# Reading a nanobody interface on the UPF0102 protein RAS2_03090

The surface covered by this nanobody comprised a loop near the target's N-terminus, one face of the following helix, and a strand and loop near the C-terminus. The target was RAS2_03090, a UPF0102 protein from Planctomycetota, and the sequence used may be a single domain of it.

Target: MAFWNRKELGDAGESLACKFLKKSGYRILARNFECPVGEIDIICSTDGVIAFVEVKTRVDDSAADPENNIRRDKKRHIERTARCWLAQNGNPPGAYRFDAISIVMPEKGDPVVRHIVDAFRASGG

Starting nanobody: QVQLVESGGGLVQAGGSLRLSCAASGSISDFVKMGWYRQAPGKQRELVAAILIGGSPKYADSVKGRFTLSRDNAKNTVYLQMNSLKPEDTAVYYCNVTEFGSYWGQGTQVTVSS

Computed backbone of the complex, before any changes:
Amino acid sequence: MAFWNRKELGDAGESLACKFLKKSGYRILARNFECPVGEIDIICSTDGVIAFVEVKTRVDDSAADPENNIRRDKKRHIERTARCWLAQNGNPPGAYRFDAISIVMPEKGDPVVRHIVDAFRASGG
Amino acid sequence: QVQLVESGGGLVQAGGSLRLSCAASGSISDFVKMGWYRQAPGKQRELVAAILIGGSPKYADSVKGRFTLSRDNAKNTVYLQMNSLKPEDTAVYYCNVTEFGSYWGQGTQVTVSS
């Protein structure tokens, strides 16, 4: 299926993920944060917890591979990037976690949004 | 809750033009997908044209080059300009917008006579 441009689909998915998080009571702190060691799609907070969120968007559930699963090397890059953001933002106190949001944006029908809280843990522990 | 009101349908000769309008009760900048579908008698509803937030319009092959999707955020309205109409374009046209769920208009009839 190639009706949608992959970049446009990803951008629409990130917009939907942000709206979902806001409706769920999160405050968005940054989108598409980059540093030399990596990038994070969404950084947000709720109840004193900072969540670093990876967003994956696709057209349907027919994908053969578990593209929703975050690979080990990607987890390390996300963790390093999170530390970069924390350092740049004054090392705020409180808990941090790593979440994923999986979005199916079908050509026909409603989007399906899954928020996976604590999708993985930092490897340094 | 979003309400969609379609207008602009009617009877037109082949080769003619119509402009469909879809006025939304909320801000259209809140939707991640907007577009038009159509359904002819005895057929399944089919996508005509759609746009993702921040993207460019996409069209079904059967209407590409003849139809133009546009929007006016100030009026919360989505348009479908239909040029060079053919009898095969005869259908009920439905406006569709999506946020977390989909919202549909009641439809407007377009009839193209030969």

The structures, and every gain, loss or lack of change described here, were computed estimates rather than measurements. Numbering runs sequentially along each chain, without an antibody numbering scheme. Each variant was made from, and compared with, the working design, meaning the best one up to that point.

## The CDR loops along the target's helix

The first variant was Val32Leu + Phe100Gln. In CDR1, Val32 had touched the target's Leu16 and Met105, while Phe100 in CDR3 lay against target Leu16, Lys19, Phe20 and Lys23. The pair ranked worse and was dropped. The complex could not be modelled reliably, so the new contacts were unknown. A polar glutamine may have suited this greasy patch poorly, but its effect could not be separated from the leucine's.

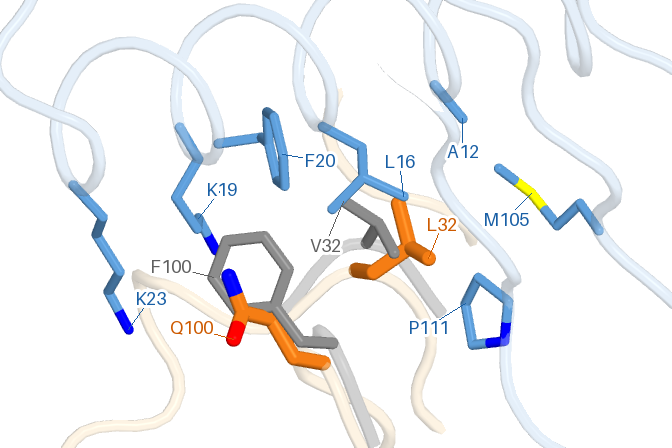
Val32Leu + Phe100Gln near target Leu16, Lys19, Phe20, Lys23 and Met105, with old side chains in gray, new ones in orange and target residues in blue. Here and below, any dashes link polar atoms that lie close in one sampled model; the text counts only contacts that most of the models share.

Leu52Ile changed a CDR2 residue nestled among the target's Trp4, Glu8, Leu9 and Ala12. Predicted affinity fell, and leucine stayed. Isoleucine reached the same residues, and the binder's Ile53 even added a contact with target Ser15, so the contacts did not explain the loss. Branching closer to the backbone may have made for a poorer fit.

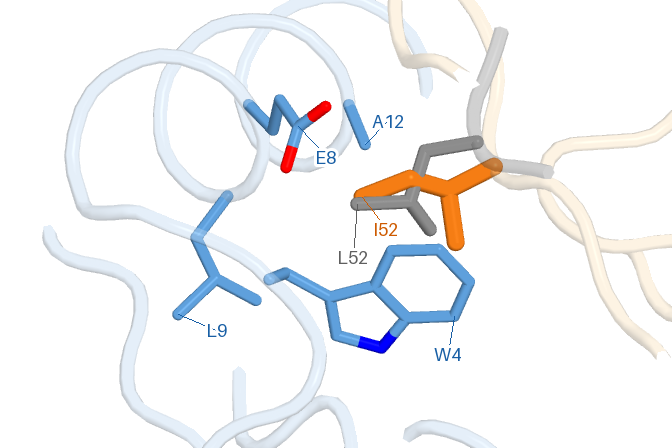
Leu52Ile among target Trp4, Glu8, Leu9 and Ala12.

Tyr59Phe removed the hydroxyl from a CDR2 residue that only grazed the target's Phe3. The ranking was essentially unchanged, and the working design kept tyrosine. Phenylalanine was just as peripheral, suggesting that the hydroxyl did little for the interface.

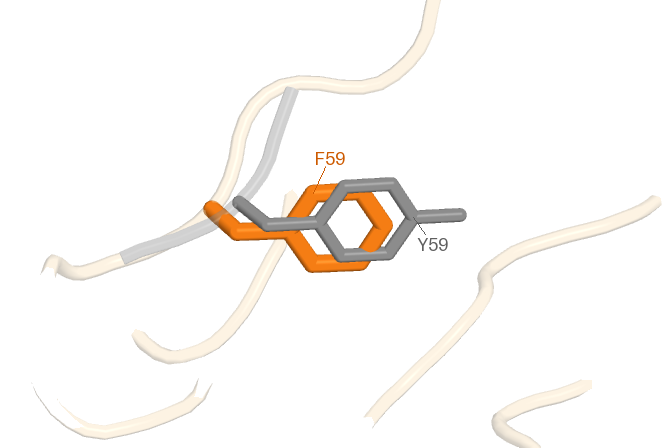
Tyr59Phe, with no target residue near enough to be drawn.

Phe100Leu replaced the ring resting on target Leu16, Lys19, Phe20 and Lys23. It ranked better and became the working design. Leucine gave up Leu16 but held the others. Elsewhere, the binder's Val32 reached target Ser15, its Arg45 made a backbone hydrogen bond with target Lys108, and its Ser102 bonded to the backbone of target Gly109. Lysine stems are hydrocarbon, so this patch could accommodate either hydrophobic residue; the smaller one may have let the nanobody settle a little differently.

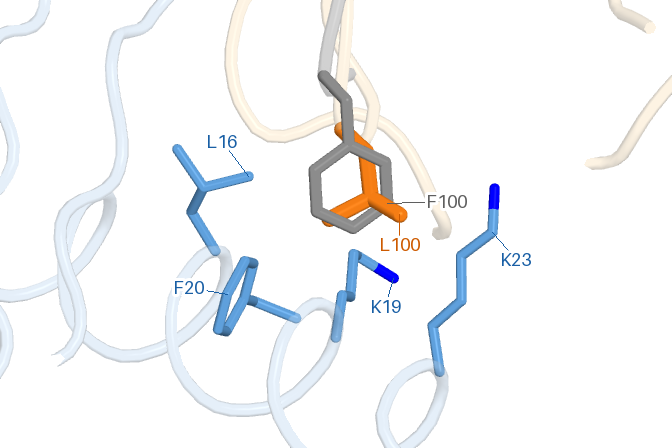
Phe100Leu beside target Leu16, Lys19, Phe20 and Lys23.

## The CDR2 turn and the target's loops

Gly55Pro + Leu100Ile altered a CDR2 glycine that skimmed target Glu8, along with the leucine against target Lys19, Phe20 and Lys23. The combination was predicted to be severely damaging and was discarded. Ile100 kept those partners and added Leu16, and the binder's Val32 reached target Lys19, but Pro55 made no lasting contact. The binder's Ser56 lost its hydrogen bonds to target Glu8, and its Lys33 came away from target Trp4. Proline may have distorted the turn, although neither mutation was tested alone.

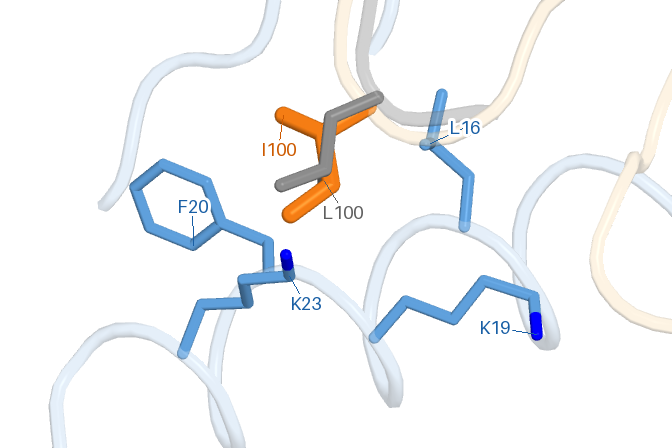
The Leu100Ile mutation with target Leu16, Lys19, Phe20 and Lys23.

Thr98Arg put a long, charged side chain where CDR3 leaned on the target's Pro111. This variant ranked worse, so threonine remained. Arginine still touched Pro111 but formed no salt bridge, and the binder's Ser102 lost its bond to the backbone of target Gly109. The extra bulk may have nudged the neighboring loop.

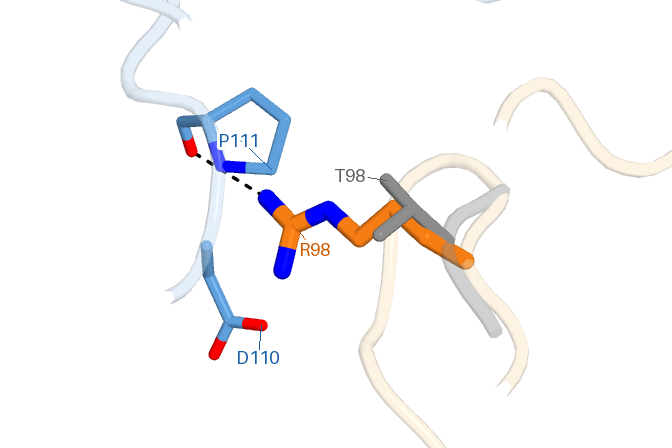
Thr98Arg next to target Asp110 and Pro111.

With Gly55Lys, the glycine at the edge of target Glu8 acquired a positive side chain. Predicted affinity went down, and the mutation was not kept. Lys55 lay against target Glu8 and Asp11 and formed a salt bridge with the latter, but also approached the like-charged Lys7. Meanwhile, the binder's Ser56 lost its bonds to Glu8, and its Leu52 lost target Leu9. The new salt bridge apparently could not make up for the repulsion and the disturbed turn.

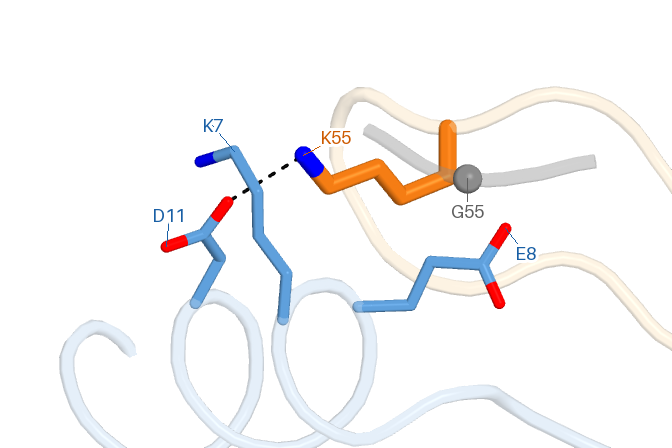
Gly55Lys near target Lys7, Glu8 and Asp11.

## CDR1 and CDR2 around the target's tryptophan

Lys33Tyr replaced a CDR1 lysine that ran along target Trp4 and hydrogen-bonded to the backbone of target Pro106 and Glu107. It ranked far worse and was set aside. No dependable binding geometry emerged. Lysine offers a flexible hydrocarbon stem and an amino tip suited to backbone carbonyls, and a rigid ring probably could not do both jobs.

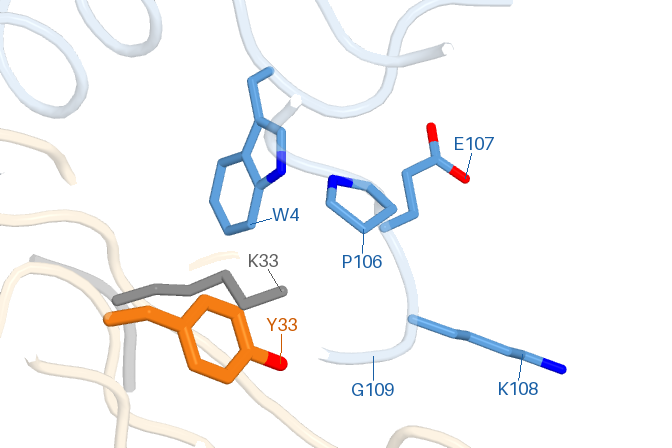
Lys33Tyr with target Trp4 and the loop from Pro106 to Gly109.

Val32Ile added one carbon to a residue then touching target Ser15 and Leu16. Predicted affinity rose, and the working design took on the isoleucine. It retained those contacts and also reached target Ala12, Lys19 and Met105. It probably filled spare room between the helix and the strand while preserving valine's branching near the backbone, which the leucine in the earlier pair lacked.

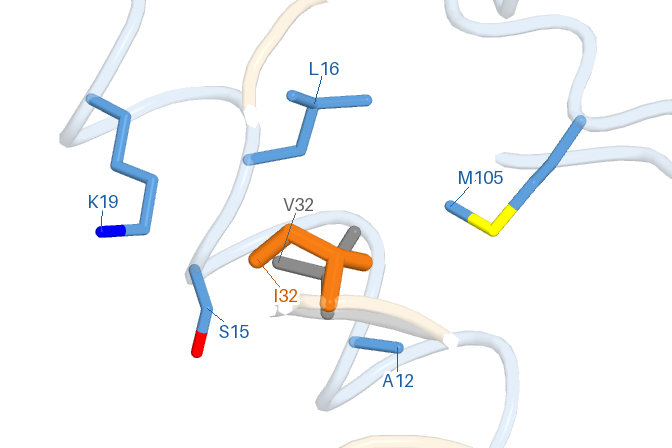
Val32Ile among target Ala12, Ser15, Leu16, Lys19 and Met105.

Lys58Thr shortened a CDR2 residue that lay across target Phe3 and Trp4 and formed a salt bridge with target Glu8. The change was predicted to be damaging, and lysine was retained. Threonine reached only Phe3, and the binder's Ser56 also lost its side-chain hydrogen bond to Glu8. Both the length and the charge of lysine seemed useful here.

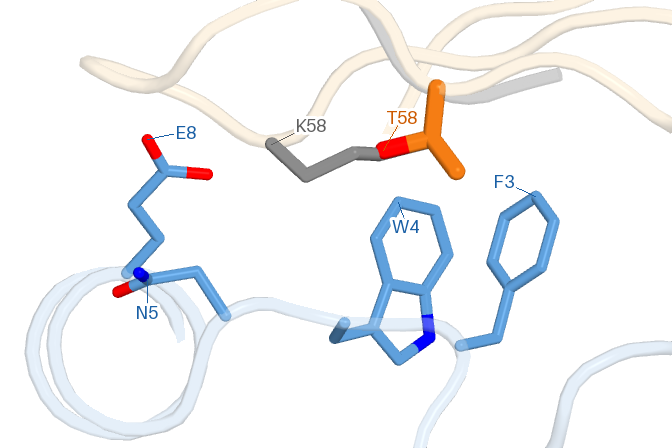
Lys58Thr beside target Phe3, Trp4, Asn5 and Glu8.

Lys58Leu + Ser102Arg changed that same lysine together with a CDR3 serine that touched target Asp110 and held it through backbone and side-chain hydrogen bonds. Predicted affinity fell steeply, and neither mutation was adopted. Leu58 covered target Ala2, Phe3 and Trp4 but could not form the salt bridge. Arg102 touched target Gly109 and Asp110 and bonded to the Gly109 backbone, but the hydrogen bonds to Asp110 were gone. The binder's Lys33 also lost its bonds to target Pro106 and Glu107, and its Tyr37 left target Lys108. Polar links had weakened at both ends of the site, and either mutation could have contributed to the drop.

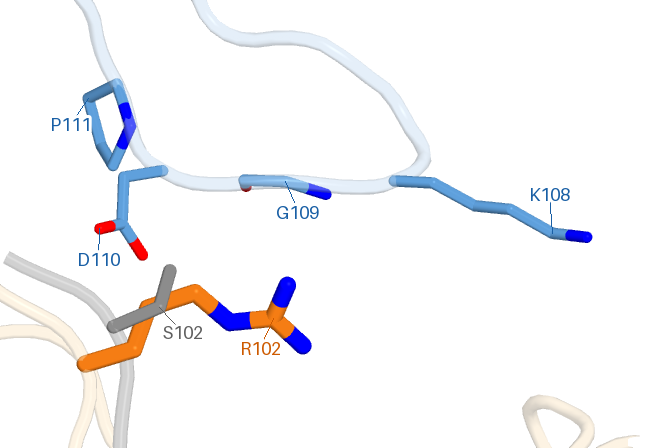
The Ser102Arg mutation beside target Lys108, Gly109, Asp110 and Pro111.

## The CDR2 pocket and the CDR3 edge

Leu52Tyr + Thr98Val changed the leucine among target Trp4, Glu8, Leu9 and Ala12, and the threonine on target Pro111. The variant ranked below the working design and went no further. Tyr52 kept the old contacts, added target Met105 and hydrogen-bonded to Trp4, while Val98 stayed on Pro111. However, the binder's Lys33 lost contact with Trp4. The ring may have crowded the pocket, though valine's share was unknown.

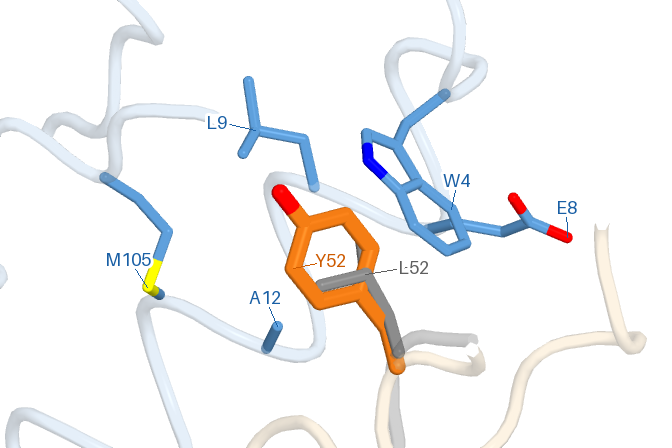
The Leu52Tyr mutation among target Trp4, Glu8, Leu9, Ala12 and Met105.

Asp30Glu + Leu52Trp lengthened a CDR1 residue that made a backbone hydrogen bond with target Lys19, and enlarged the same pocket leucine. The pair was predicted to be very damaging and was rejected. The model gave no trustworthy placement for the binder. Tryptophan's bulk was a plausible cause, but this pair alone could not establish that.

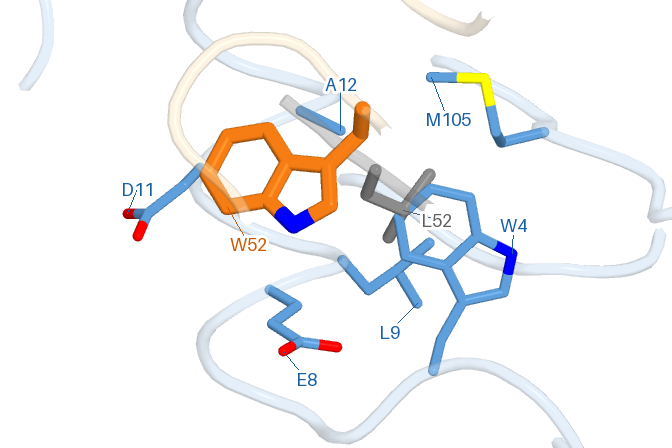
The Leu52Trp mutation near target Trp4, Glu8, Leu9, Asp11, Ala12 and Met105.

Leu100Phe + Gly101Arg changed the leucine on target Lys19, Phe20 and Lys23, plus a glycine that brushed target Asp110 and Pro111. Together they were predicted to be tolerated, with no clear gain, so the working design stood. Phe100 regained target Leu16, Arg101 lay against Asp110, and the binder's Glu99 formed a salt bridge with Lys19. Since leucine had earlier outranked phenylalanine, arginine may have offset a cost at position 100, but it was not tested separately.

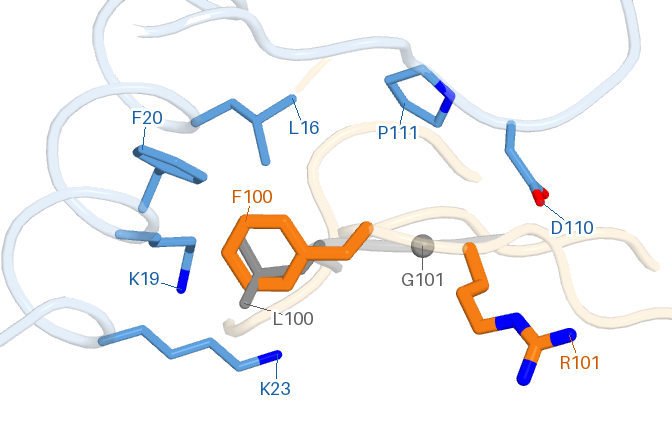
Leu100Phe + Gly101Arg with target Leu16, Lys19, Phe20, Lys23, Asp110 and Pro111.

Leu52Trp was then tried alone, in the pocket formed by target Trp4, Glu8, Leu9 and Ala12. It ranked far worse and was not carried forward. Again the binding mode was too uncertain to describe. Tryptophan was therefore enough to account for the earlier pair's drop, probably because it was too large for the space.

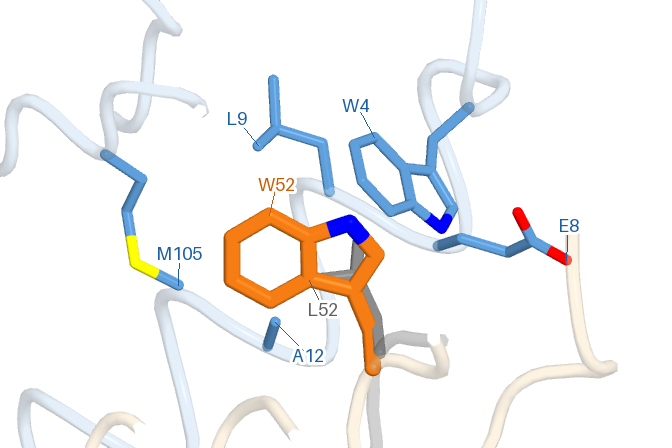
Leu52Trp among target Trp4, Glu8, Leu9, Ala12 and Met105.

Leu52Phe placed a smaller ring among those same target residues. Predicted affinity declined, leaving leucine in place. Phenylalanine kept all of leucine's partners and added target Met105, so lost contacts were not the explanation. Taken with the other replacements, this suggested a pocket that was selective for shape as well as size.

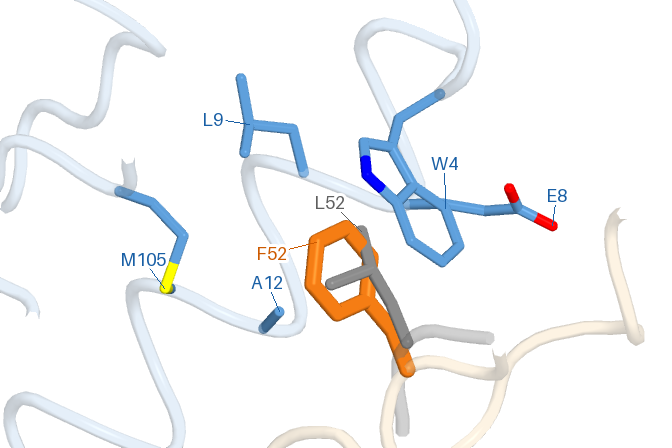
Leu52Phe with target Trp4, Glu8, Leu9, Ala12 and Met105.

Gly55Ala added just a methyl group to the residue skirting target Glu8. It ranked worse, and glycine stayed. Alanine made contact with Glu8, but the binder's Ser56 lost its hydrogen bonds to that residue, as in the proline and lysine variants. The turn likely needed either glycine's backbone freedom or the room left by having no side chain.

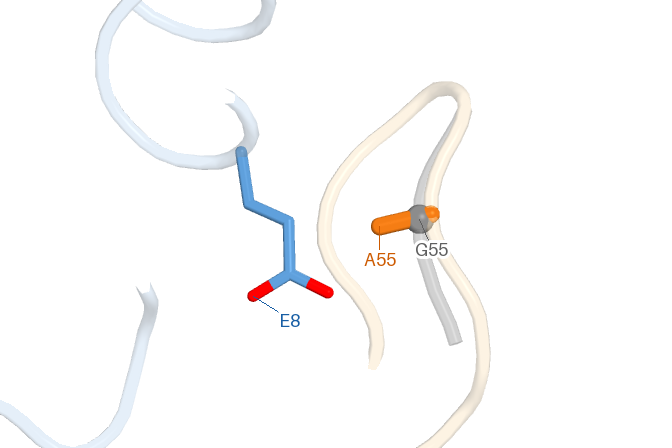
Gly55Ala beside target Glu8.

Glu99Asp + Gly101Lys changed CDR3 residues on the fringe of the interface: Glu99 had only grazed target Leu16 and Lys19, and Gly101 target Asp110 and Pro111. The pair was predicted to be advantageous and became the working design. Asp99 settled against Lys19 and Lys101 against Asp110, while the binder's Leu100 picked up Leu16. Each new side chain sat by an opposite charge, which may have helped, although neither formed a salt bridge in the model. The gain could not be assigned to either mutation alone.

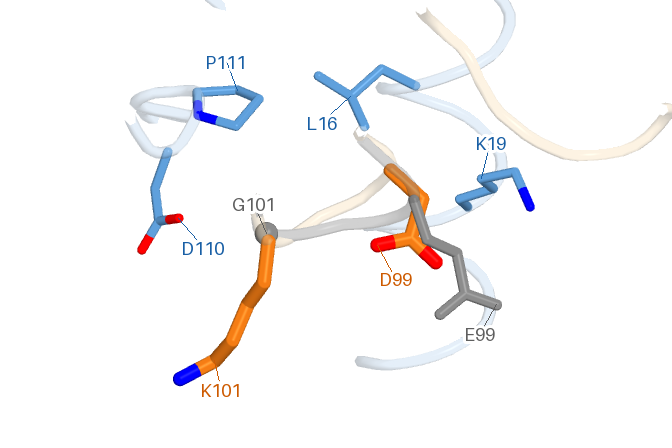
Glu99Asp + Gly101Lys with target Leu16, Lys19, Asp110 and Pro111.

## What this target wants from a binder

The best design overall carried Val32Ile + Glu99Asp + Phe100Leu + Gly101Lys. It ranked far better than the starting nanobody, and its interface was predicted with confidence.

Final nanobody: QVQLVESGGGLVQAGGSLRLSCAASGSISDFIKMGWYRQAPGKQRELVAAILIGGSPKYADSVKGRFTLSRDNAKNTVYLQMNSLKPEDTAVYYCNVTDLKSYWGQGTQVTVSS

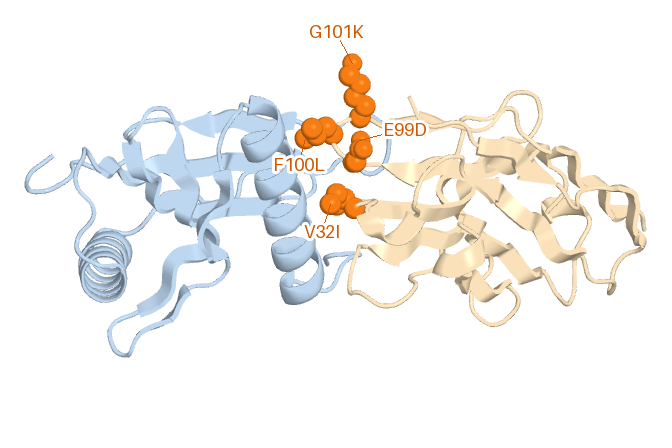
The whole final complex, with the target in pale blue, the binder in pale orange and side chains that differ from the start as orange spheres.

Along the target's helix, the predictions favored medium-sized aliphatic side chains: Ile32 between the helix and target Met105, Leu52 in the pocket by target Trp4 and Ala12, and Leu100 against target Leu16, Phe20 and Lys23.

Around that core, they favored keeping the binder's polar anchors. Lys33 linked target Trp4 to the backbone of the C-terminal loop, while Lys58 and Ser56 held target Glu8, with Gly55 apparently allowing the serine to bond. In CDR3, the preferred arrangement was a compact Thr98 on target Pro111, Asp99 and Lys101 together beside opposite target charges, and Ser102 at target Asp110. Framework residues Tyr37, Arg45 and Leu47 also contacted the target but were never varied.

The predictions argued against aromatic rings or isoleucine at binder position 52, tyrosine at 33, every side chain tried at 55, arginine at 98, and giving up the lysine at 58. Added contacts were a poor guide on their own, especially when they came at the cost of the existing hydrogen bonds to target Glu8 or the C-terminal loop.